Substitutions in an antibody Fv against a YtkA-like domain protein

The target is a YtkA-like domain-containing protein from Bacillaceae: MMIKGAETMKKQWTMMVMICALFLLGACGQQKQQNENAAPQPIEAQLTVPETAAVNEEVTFTTKVTQGEETVEDADEVQYEVWQEGKKEDSEMIEAEKDKEGNYIAKKAFTQDGIYQVQVHVTARGLHTMPKQPVTIGQPTDTTTTP

The starting Fv, with VH and VL each numbered sequentially, is: VH: DVQLQESGPSLVKPSQTLSLTCSVTGDYVALNDWSWIRKFPGNRLEYMGYVYSDGSTYYNPSLKSRISITRDTSKNQYYLDLNSVTTEDTATYYCANLVKAYWGQGTLVTVSA VL: DIVLTQSPATLSVTPGNSVSLSCRASQSVSRFLHWYQQKSHESPRLLIKFASKLESGIPSRFSGSGSGTDFTLSINSVETEDFGMYFCQQSKGKPKTFGGGTKLEIK

Backbone model:
Amino acid sequence: MMIKGAETMKKQWTMMVMICALFLLGACGQQKQQNENAAPQPIEAQLTVPETAAVNEEVTFTTKVTQGEETVEDADEVQYEVWQEGKKEDSEMIEAEKDKEGNYIAKKAFTQDGIYQVQVHVTARGLHTMPKQPVTIGQPTDTTTTP
Amino acid sequence: DVQLQESGPSLVKPSQTLSLTCSVTGDYVALNDWSWIRKFPGNRLEYMGYVYSDGSTYYNPSLKSRISITRDTSKNQYYLDLNSVTTEDTATYYCANLVKAYWGQGTLVTVSA
Amino acid sequence: DIVLTQSPATLSVTPGNSVSLSCRASQSVSRFLHWYQQKSHESPRLLIKFASKLESGIPSRFSGSGSGTDFTLSINSVETEDFGMYFCQQSKGKPKTFGGGTKLEIK
């Protein structure tokens, strides 16, 4: 659609953009809102774990759970699975507690040096996600199995 | 609309490997966590293990040296292999997604000479 | 392994009456205890998740209560479609475990 005349400096964007993208008040915008309401959004878990910590230092695991732009504060399950690299069969499960900001936290002090994996299991709104982050405790002397 | 269907032999001889397939329609194997559960005669249920959406696995320690759970995301299937079976492995085997509460109908496998 | 003990093993009830089914864990499972129904020739059906949350599509005559080690599934005014097996399942410990089941049958 062409914008014409001397009004191009003032109104060239109002009519053409309105038609294709709901600009100004057009009907084009209904498509985006309808699609968002019709499709379930995944949950996301932002897991934060320090990259390193000392032996016997208390480490805090923090997870923020979202669905779209909404913070999810009503998760059915948030548990941290923690294991030393290569020893997942011996993993420990730690139930998270919700803090005042709506984050899901747990605390642990590691008594042996090594590389550990921390995986948060989140179940909320019929969905599950389980991101994982490593933490290095102390100064392990050999990591030849890790690139 | 989601369906899970177990398939495989109904009779396996002792010492052989029991191999089962779970075929999934209406959802994606690659995007979900999937389990194998079995029900013994007498209604005892045992959680055998699972494969996570990232491809990692967990196996019940009672089965750890005998069990393997794998998947083929291009076929939308996942699999159970149970080695060195005995008559005590006679059970109805279920594939399941415990988070979304999907279960297959189950398949009876008899281990007999 | 965390042992879940269900009682009674068999419960006979006249339709219209209410019942309670028990599940006891050998150690605390917090609220990570779930209830399933399995009728003859059907798949297991989730009824209650996380001790007390009614699964979508499940009639409100089903309810769950408890935490820690002692859990109850209640069915108010049992209907003929409710007969079958009921299992509890815990997801706190590894491995996940099931109870031995309660058979609900017509009196």

All structures here were computed, and every binding outcome is a prediction drawn from them rather than a measurement.

1. The first mutant combined VL F32V in CDR-L1 with VL F50A in CDR-L2. F32 had packed against target E77, Q79 and E95, and F50 against target D76 and E77. Predicted binding was greatly reduced, and the starting Fv remained the incumbent. The mutant could not be placed reliably on the target, perhaps because the smaller side chains no longer covered the strands beneath the rings.

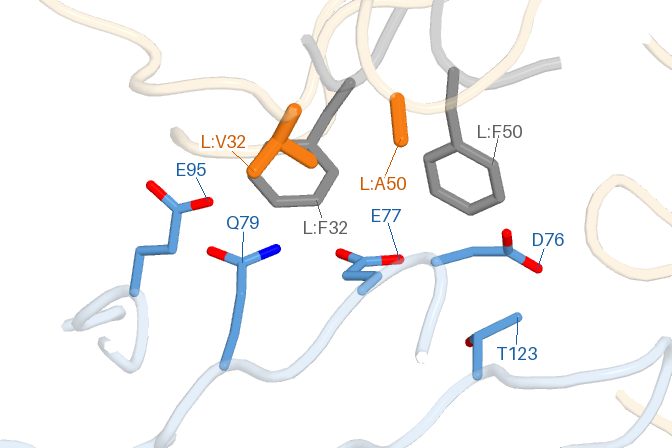
VL F32V and F50A near target D76, E77, Q79 and E95, with old side chains in gray, new ones in orange and target residues in blue. Each close-up shows one of several predicted models, with close polar atoms joined by dashes; some don't hold up in repeat predictions, and the text doesn't count them.

2. VH D33S in CDR-H1 was paired with VH T57P in CDR-H2. D33 had hydrogen-bonded to target H128, while T57 only grazed target K88. This was a far poorer predicted binder and was discarded. No dependable pose emerged. Serine may have been too short to reach H128, or proline may have distorted the CDR-H2 backbone.

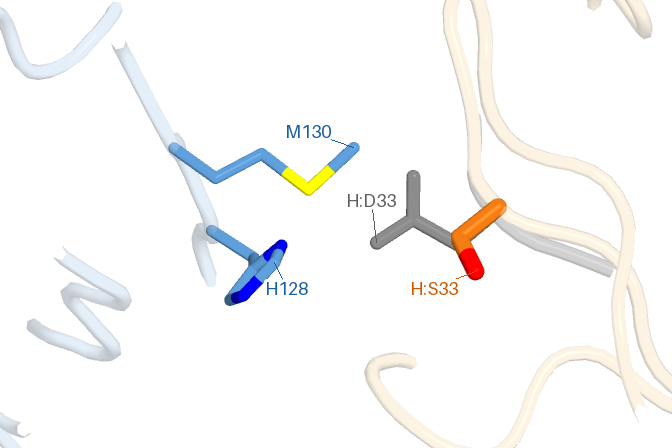
VH D33S, laid onto the earlier design's pose, near target H128 and M130.

3. Next came VH S53Q in CDR-H2 and VL R31H in CDR-L1. S53 had scarcely reached target M130, while R31 had formed a salt bridge with target E95 and a hydrogen bond to the target's D76 backbone. Predicted affinity rose, making this mutant the incumbent. Q53 hydrogen-bonded to the backbone of target H128, and H31 kept the D76 bond without the salt bridge. Glutamine's longer reach plausibly helped, although the substitutions were not tested separately.

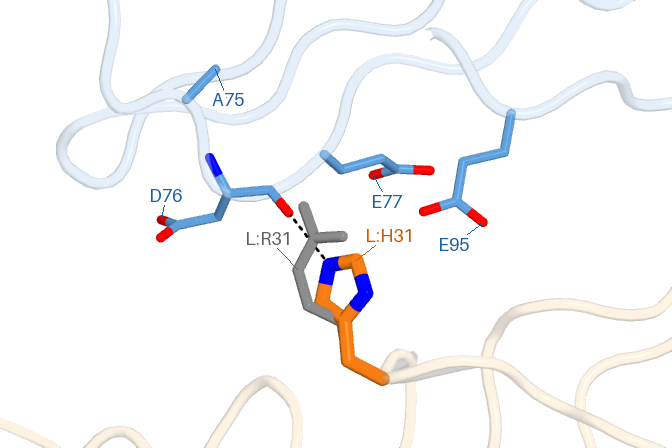
VL R31H near target D76, E77 and E95.

4. VL F50Y was made with VL P95N in CDR-L3. F50 had rested on target D76 and E77, and P95 had no lasting target contact. The result was a large predicted gain, and both substitutions were carried forward. Y50 kept the packing and added a hydrogen bond to E77. N95 had no lasting contact either, but neighboring VL K94 traded its salt bridge with target E81 for hydrogen bonds to the backbone of target E89 and S91. The new hydroxyl could have contributed, as could a CDR-L3 freed from proline's constraint.

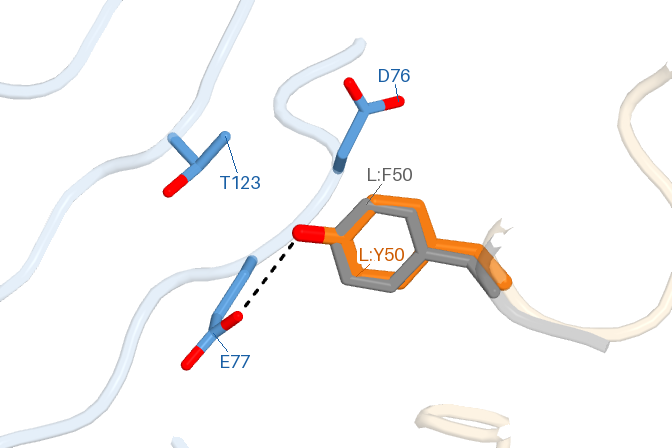
VL F50Y near target D76, E77 and T123.

5. VH D54E in CDR-H2 and VL K94R each preserved charge. D54 had hydrogen-bonded to target Q119 and packed on M130, while K94 had bonded to the target loop at E89 and S91 and packed on M93. Predicted binding was reduced, so the incumbent stayed. E54 lost the Q119 bond, and VH Q53 lost its bond to the target's H128 backbone. R94 gave up the loop bonds for a salt bridge with target E81 and lay near the like charge of target K88. Despite contacts gained elsewhere in VL, matching charge seemed insufficient without matching length and shape.

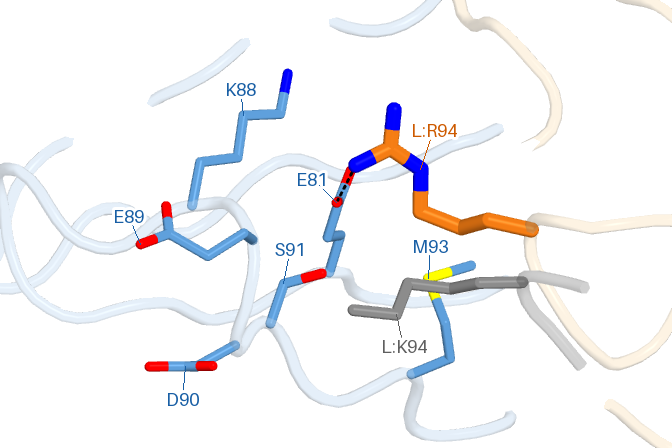
VL K94R near target E81, K88, E89, S91 and M93.

6. This mutant carried VH D33L and, in CDR-H2, VH S56V. D33 had both packed on and hydrogen-bonded to target H128, and S56 had hydrogen-bonded to target K88. Predicted affinity fell, and neither substitution was kept. L33 still packed on H128, while V56 only brushed K88. Neither nonpolar side chain could replace the lost hydrogen bonds, which suggested that at least one of these sites needed a polar partner.

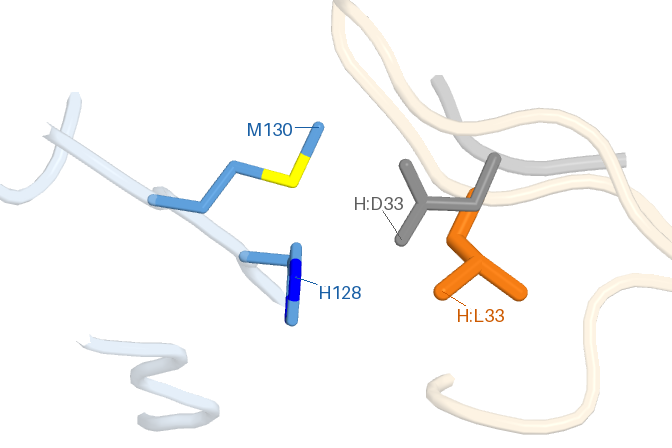
VH D33L near target H128 and M130.

7. VL S30N and VL F32Y both altered CDR-L1. S30 had hydrogen-bonded to target E95, and F32 had lain across target E77, Q79 and E95. Predicted binding was essentially unchanged, and the incumbent was retained. N30 preserved the hydrogen bond, while Y32 added its own to E95 but stopped packing on Q79. Keeping a polar group and an aromatic ring apparently sufficed, with no net benefit from the extra bond.

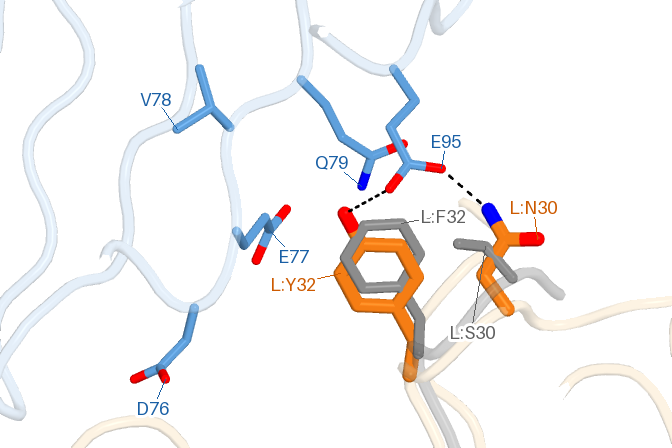
VL F32Y and S30N near target E77, Q79 and E95.

8. VL H31Y was combined with VL K94M. H31 had bonded to the backbone of target D76, and K94 had engaged target E89, S91 and M93. The pair brought a predicted loss and was dropped. Y31 made only glancing contact with the target, and M94 packed on target E81 and M93 without bonding to the loop. Methionine resembles lysine's hydrocarbon stem but lacks its amino group, so the missing hydrogen bonds were a likely cost, possibly alongside that at VL 31.

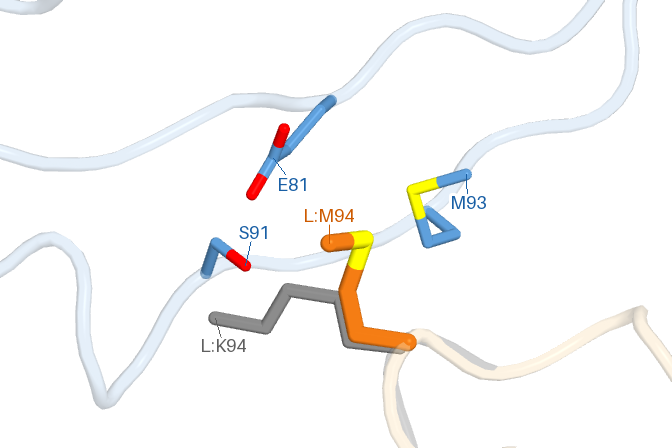
VL K94M near target E81, S91 and M93, with the old binder laid onto the new pose.

9. The substitutions here were VH Y52L in CDR-H2 and VL F32D. Y52 had packed on target H121, H128 and M130, and F32 on target E77, Q79 and E95. The mutant was a poorer predicted binder than the incumbent, which stayed. L52 retained only the M130 contact, while D32 put a negative charge close to E77 and E95. Lost ring packing and charge repulsion were both plausible causes.

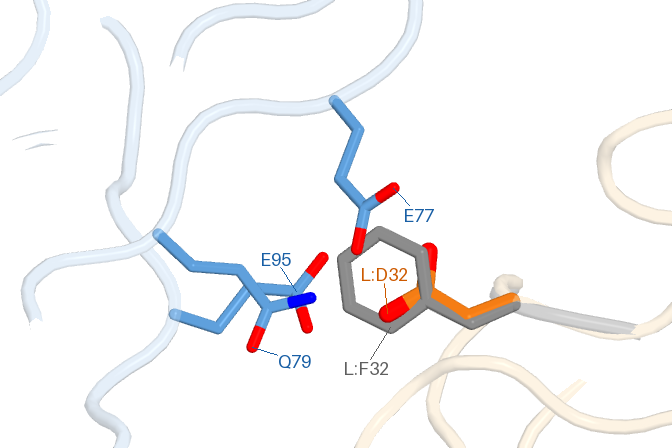
VL F32D near target E77, Q79 and E95, with the old binder laid onto the new pose.

10. VL H31R and VL Y50F restored the starting residues at these positions. H31 had bonded to the target's D76 backbone, and Y50 had packed on target D76 and E77 and bonded to E77. Predicted affinity held about level, and the incumbent was kept. R31 made no persistent contact, and F50 packed only on D76. Since this mutant differed from the start only by VH S53Q and VL P95N, those substitutions together appeared to account for much of the earlier predicted gains.

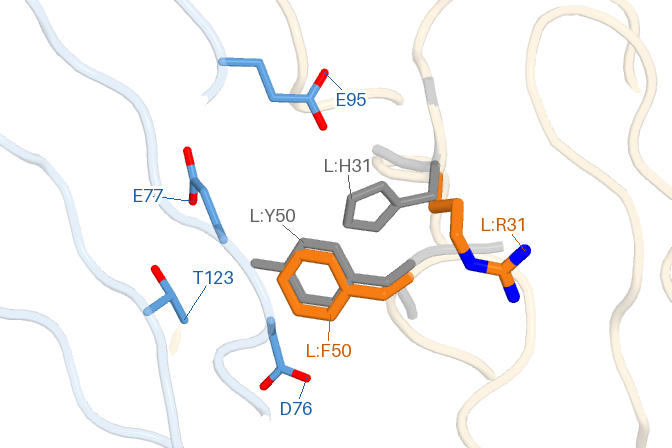
VL Y50F and H31R near target D76, E77 and E95.

11. VH V99Y in CDR-H3 accompanied VL Y50K. V99 had nestled against target L127 and H128, and Y50 against target D76 and E77. Predicted affinity fell sharply, and the mutant was set aside. Y99 packed on target T123 and H128 but left L127. K50 bonded to the D76 backbone without forming a salt bridge or keeping the ring's packing. VL K94 also exchanged its bonds to the target's E89 and S91 backbone for one to that of K88. Added bulk in CDR-H3 or the lost ring may have shifted the fit.

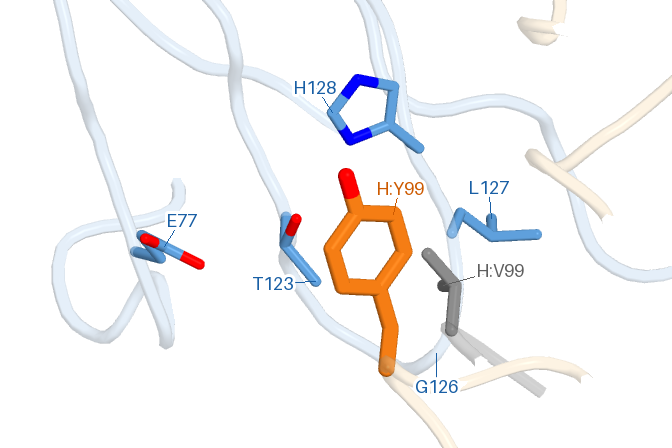
VH V99Y near target T123, L127 and H128.

12. VL S30Y was tried with VL Y50V. S30 had hydrogen-bonded to target E95, and Y50 had covered target D76 and E77. There was no clear predicted gain or loss, so the incumbent stood. Y30 packed on E95, and V50 on D76 alone. Meanwhile VL H34 gained a hydrogen bond to E77, and VL K49 packed on D76 and formed a salt bridge with it. These neighbors may have compensated for the smaller residue, so a ring at VL 50 did not appear essential.

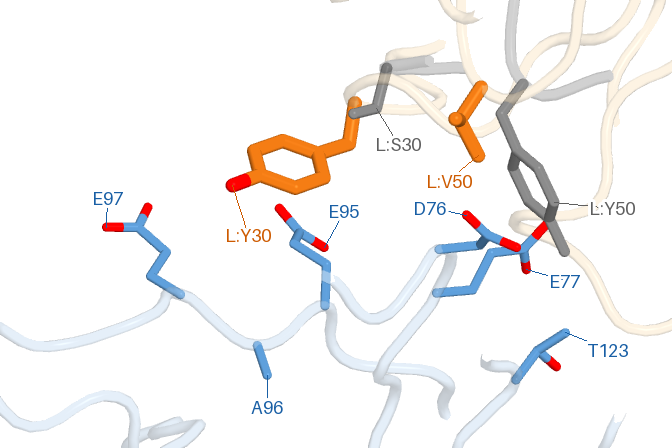
VL Y50V and S30Y near target D76, E77 and E95.

13. VH Q53E was paired with VL Y50R. Q53 had hydrogen-bonded to target H128, including its backbone, while Y50 had packed on target D76 and E77 and bonded to E77. A large predicted loss followed, leaving the incumbent in place. No trustworthy pose was obtained, so contacts could not explain the result. Glutamate lacks glutamine's hydrogen-bond donor, and arginine, like lysine before it, may have fitted poorly despite the acidic surroundings.

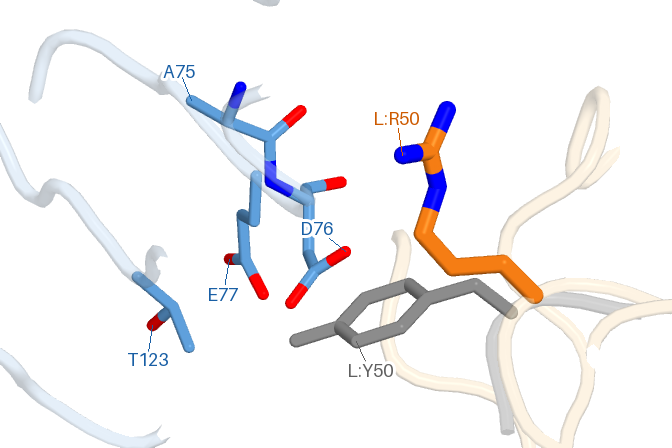
VL Y50R, laid onto the earlier design's pose, near target D76, E77 and T123.

14. VL Y50W was combined with VL K96W in CDR-L3. Y50 had packed on target D76 and E77 and bonded to E77, while K96 had no stable target contact. Predicted binding was improved, and the mutant became the incumbent. W50 lost the hydrogen bond but extended its packing to target T123. VH Q53 gained packing on target M130, and VL K92 formed a salt bridge with target E95. The broader ring may have helped, though an indirect effect of W96, which made no stable target contact, could not be excluded.

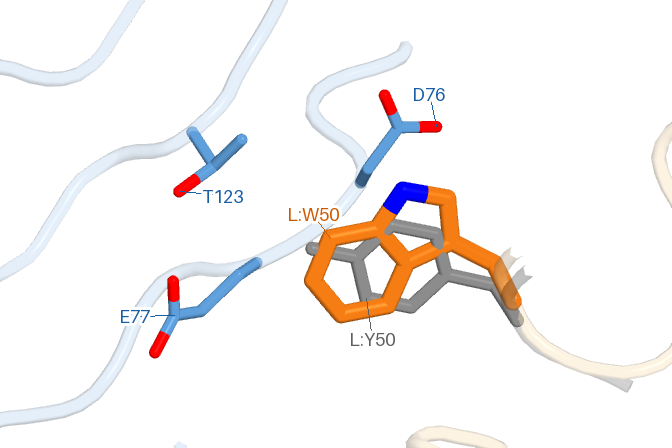
VL Y50W near target D76, E77 and T123.

The best design overall, a far better predicted binder than the start and with a confidently modelled interface, carried VH S53Q and VL R31H, F50W, P95N and K96W: VH: DVQLQESGPSLVKPSQTLSLTCSVTGDYVALNDWSWIRKFPGNRLEYMGYVYQDGSTYYNPSLKSRISITRDTSKNQYYLDLNSVTTEDTATYYCANLVKAYWGQGTLVTVSA VL: DIVLTQSPATLSVTPGNSVSLSCRASQSVSHFLHWYQQKSHESPRLLIKWASKLESGIPSRFSGSGSGTDFTLSINSVETEDFGMYFCQQSKGKNWTFGGGTKLEIK

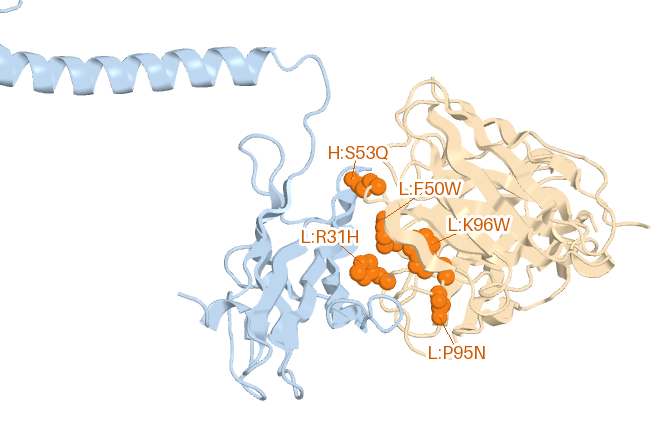
The final complex, with the target in pale blue, the binder in pale orange and side chains that differ from the start as orange spheres.

Because substitutions came in pairs, preferences at single positions remain inferences. Over the target's acidic strands, at D76, E77 and E95, the predictions favored uncharged packing, with an aromatic ring at VL 32 and tryptophan at VL 50, where phenylalanine, tyrosine and valine were also tolerated. VL K53 and K92 supplied salt bridges alongside, while VL 30 and 31 accepted some variety.

Around target H128 and M130, the predictions favored VH D33, Y52, Q53 and D54, combining well-placed hydrogen bonds with ring packing, and compact VH V99 against target L127. At the target loop from K88 to S91, they favored hydrogen bonds from VL K94 and VH S56, with VH K64 pairing with target E89. VL N95 and W96 accompanied predicted gains without steady contacts of their own.

The predictions argued against a small or acidic residue at VL 32, a positive charge at VL 50, and replacing VH D33 or VL K94. Against this target, they favored fit and hydrogen-bond geometry over simply adding opposite charge.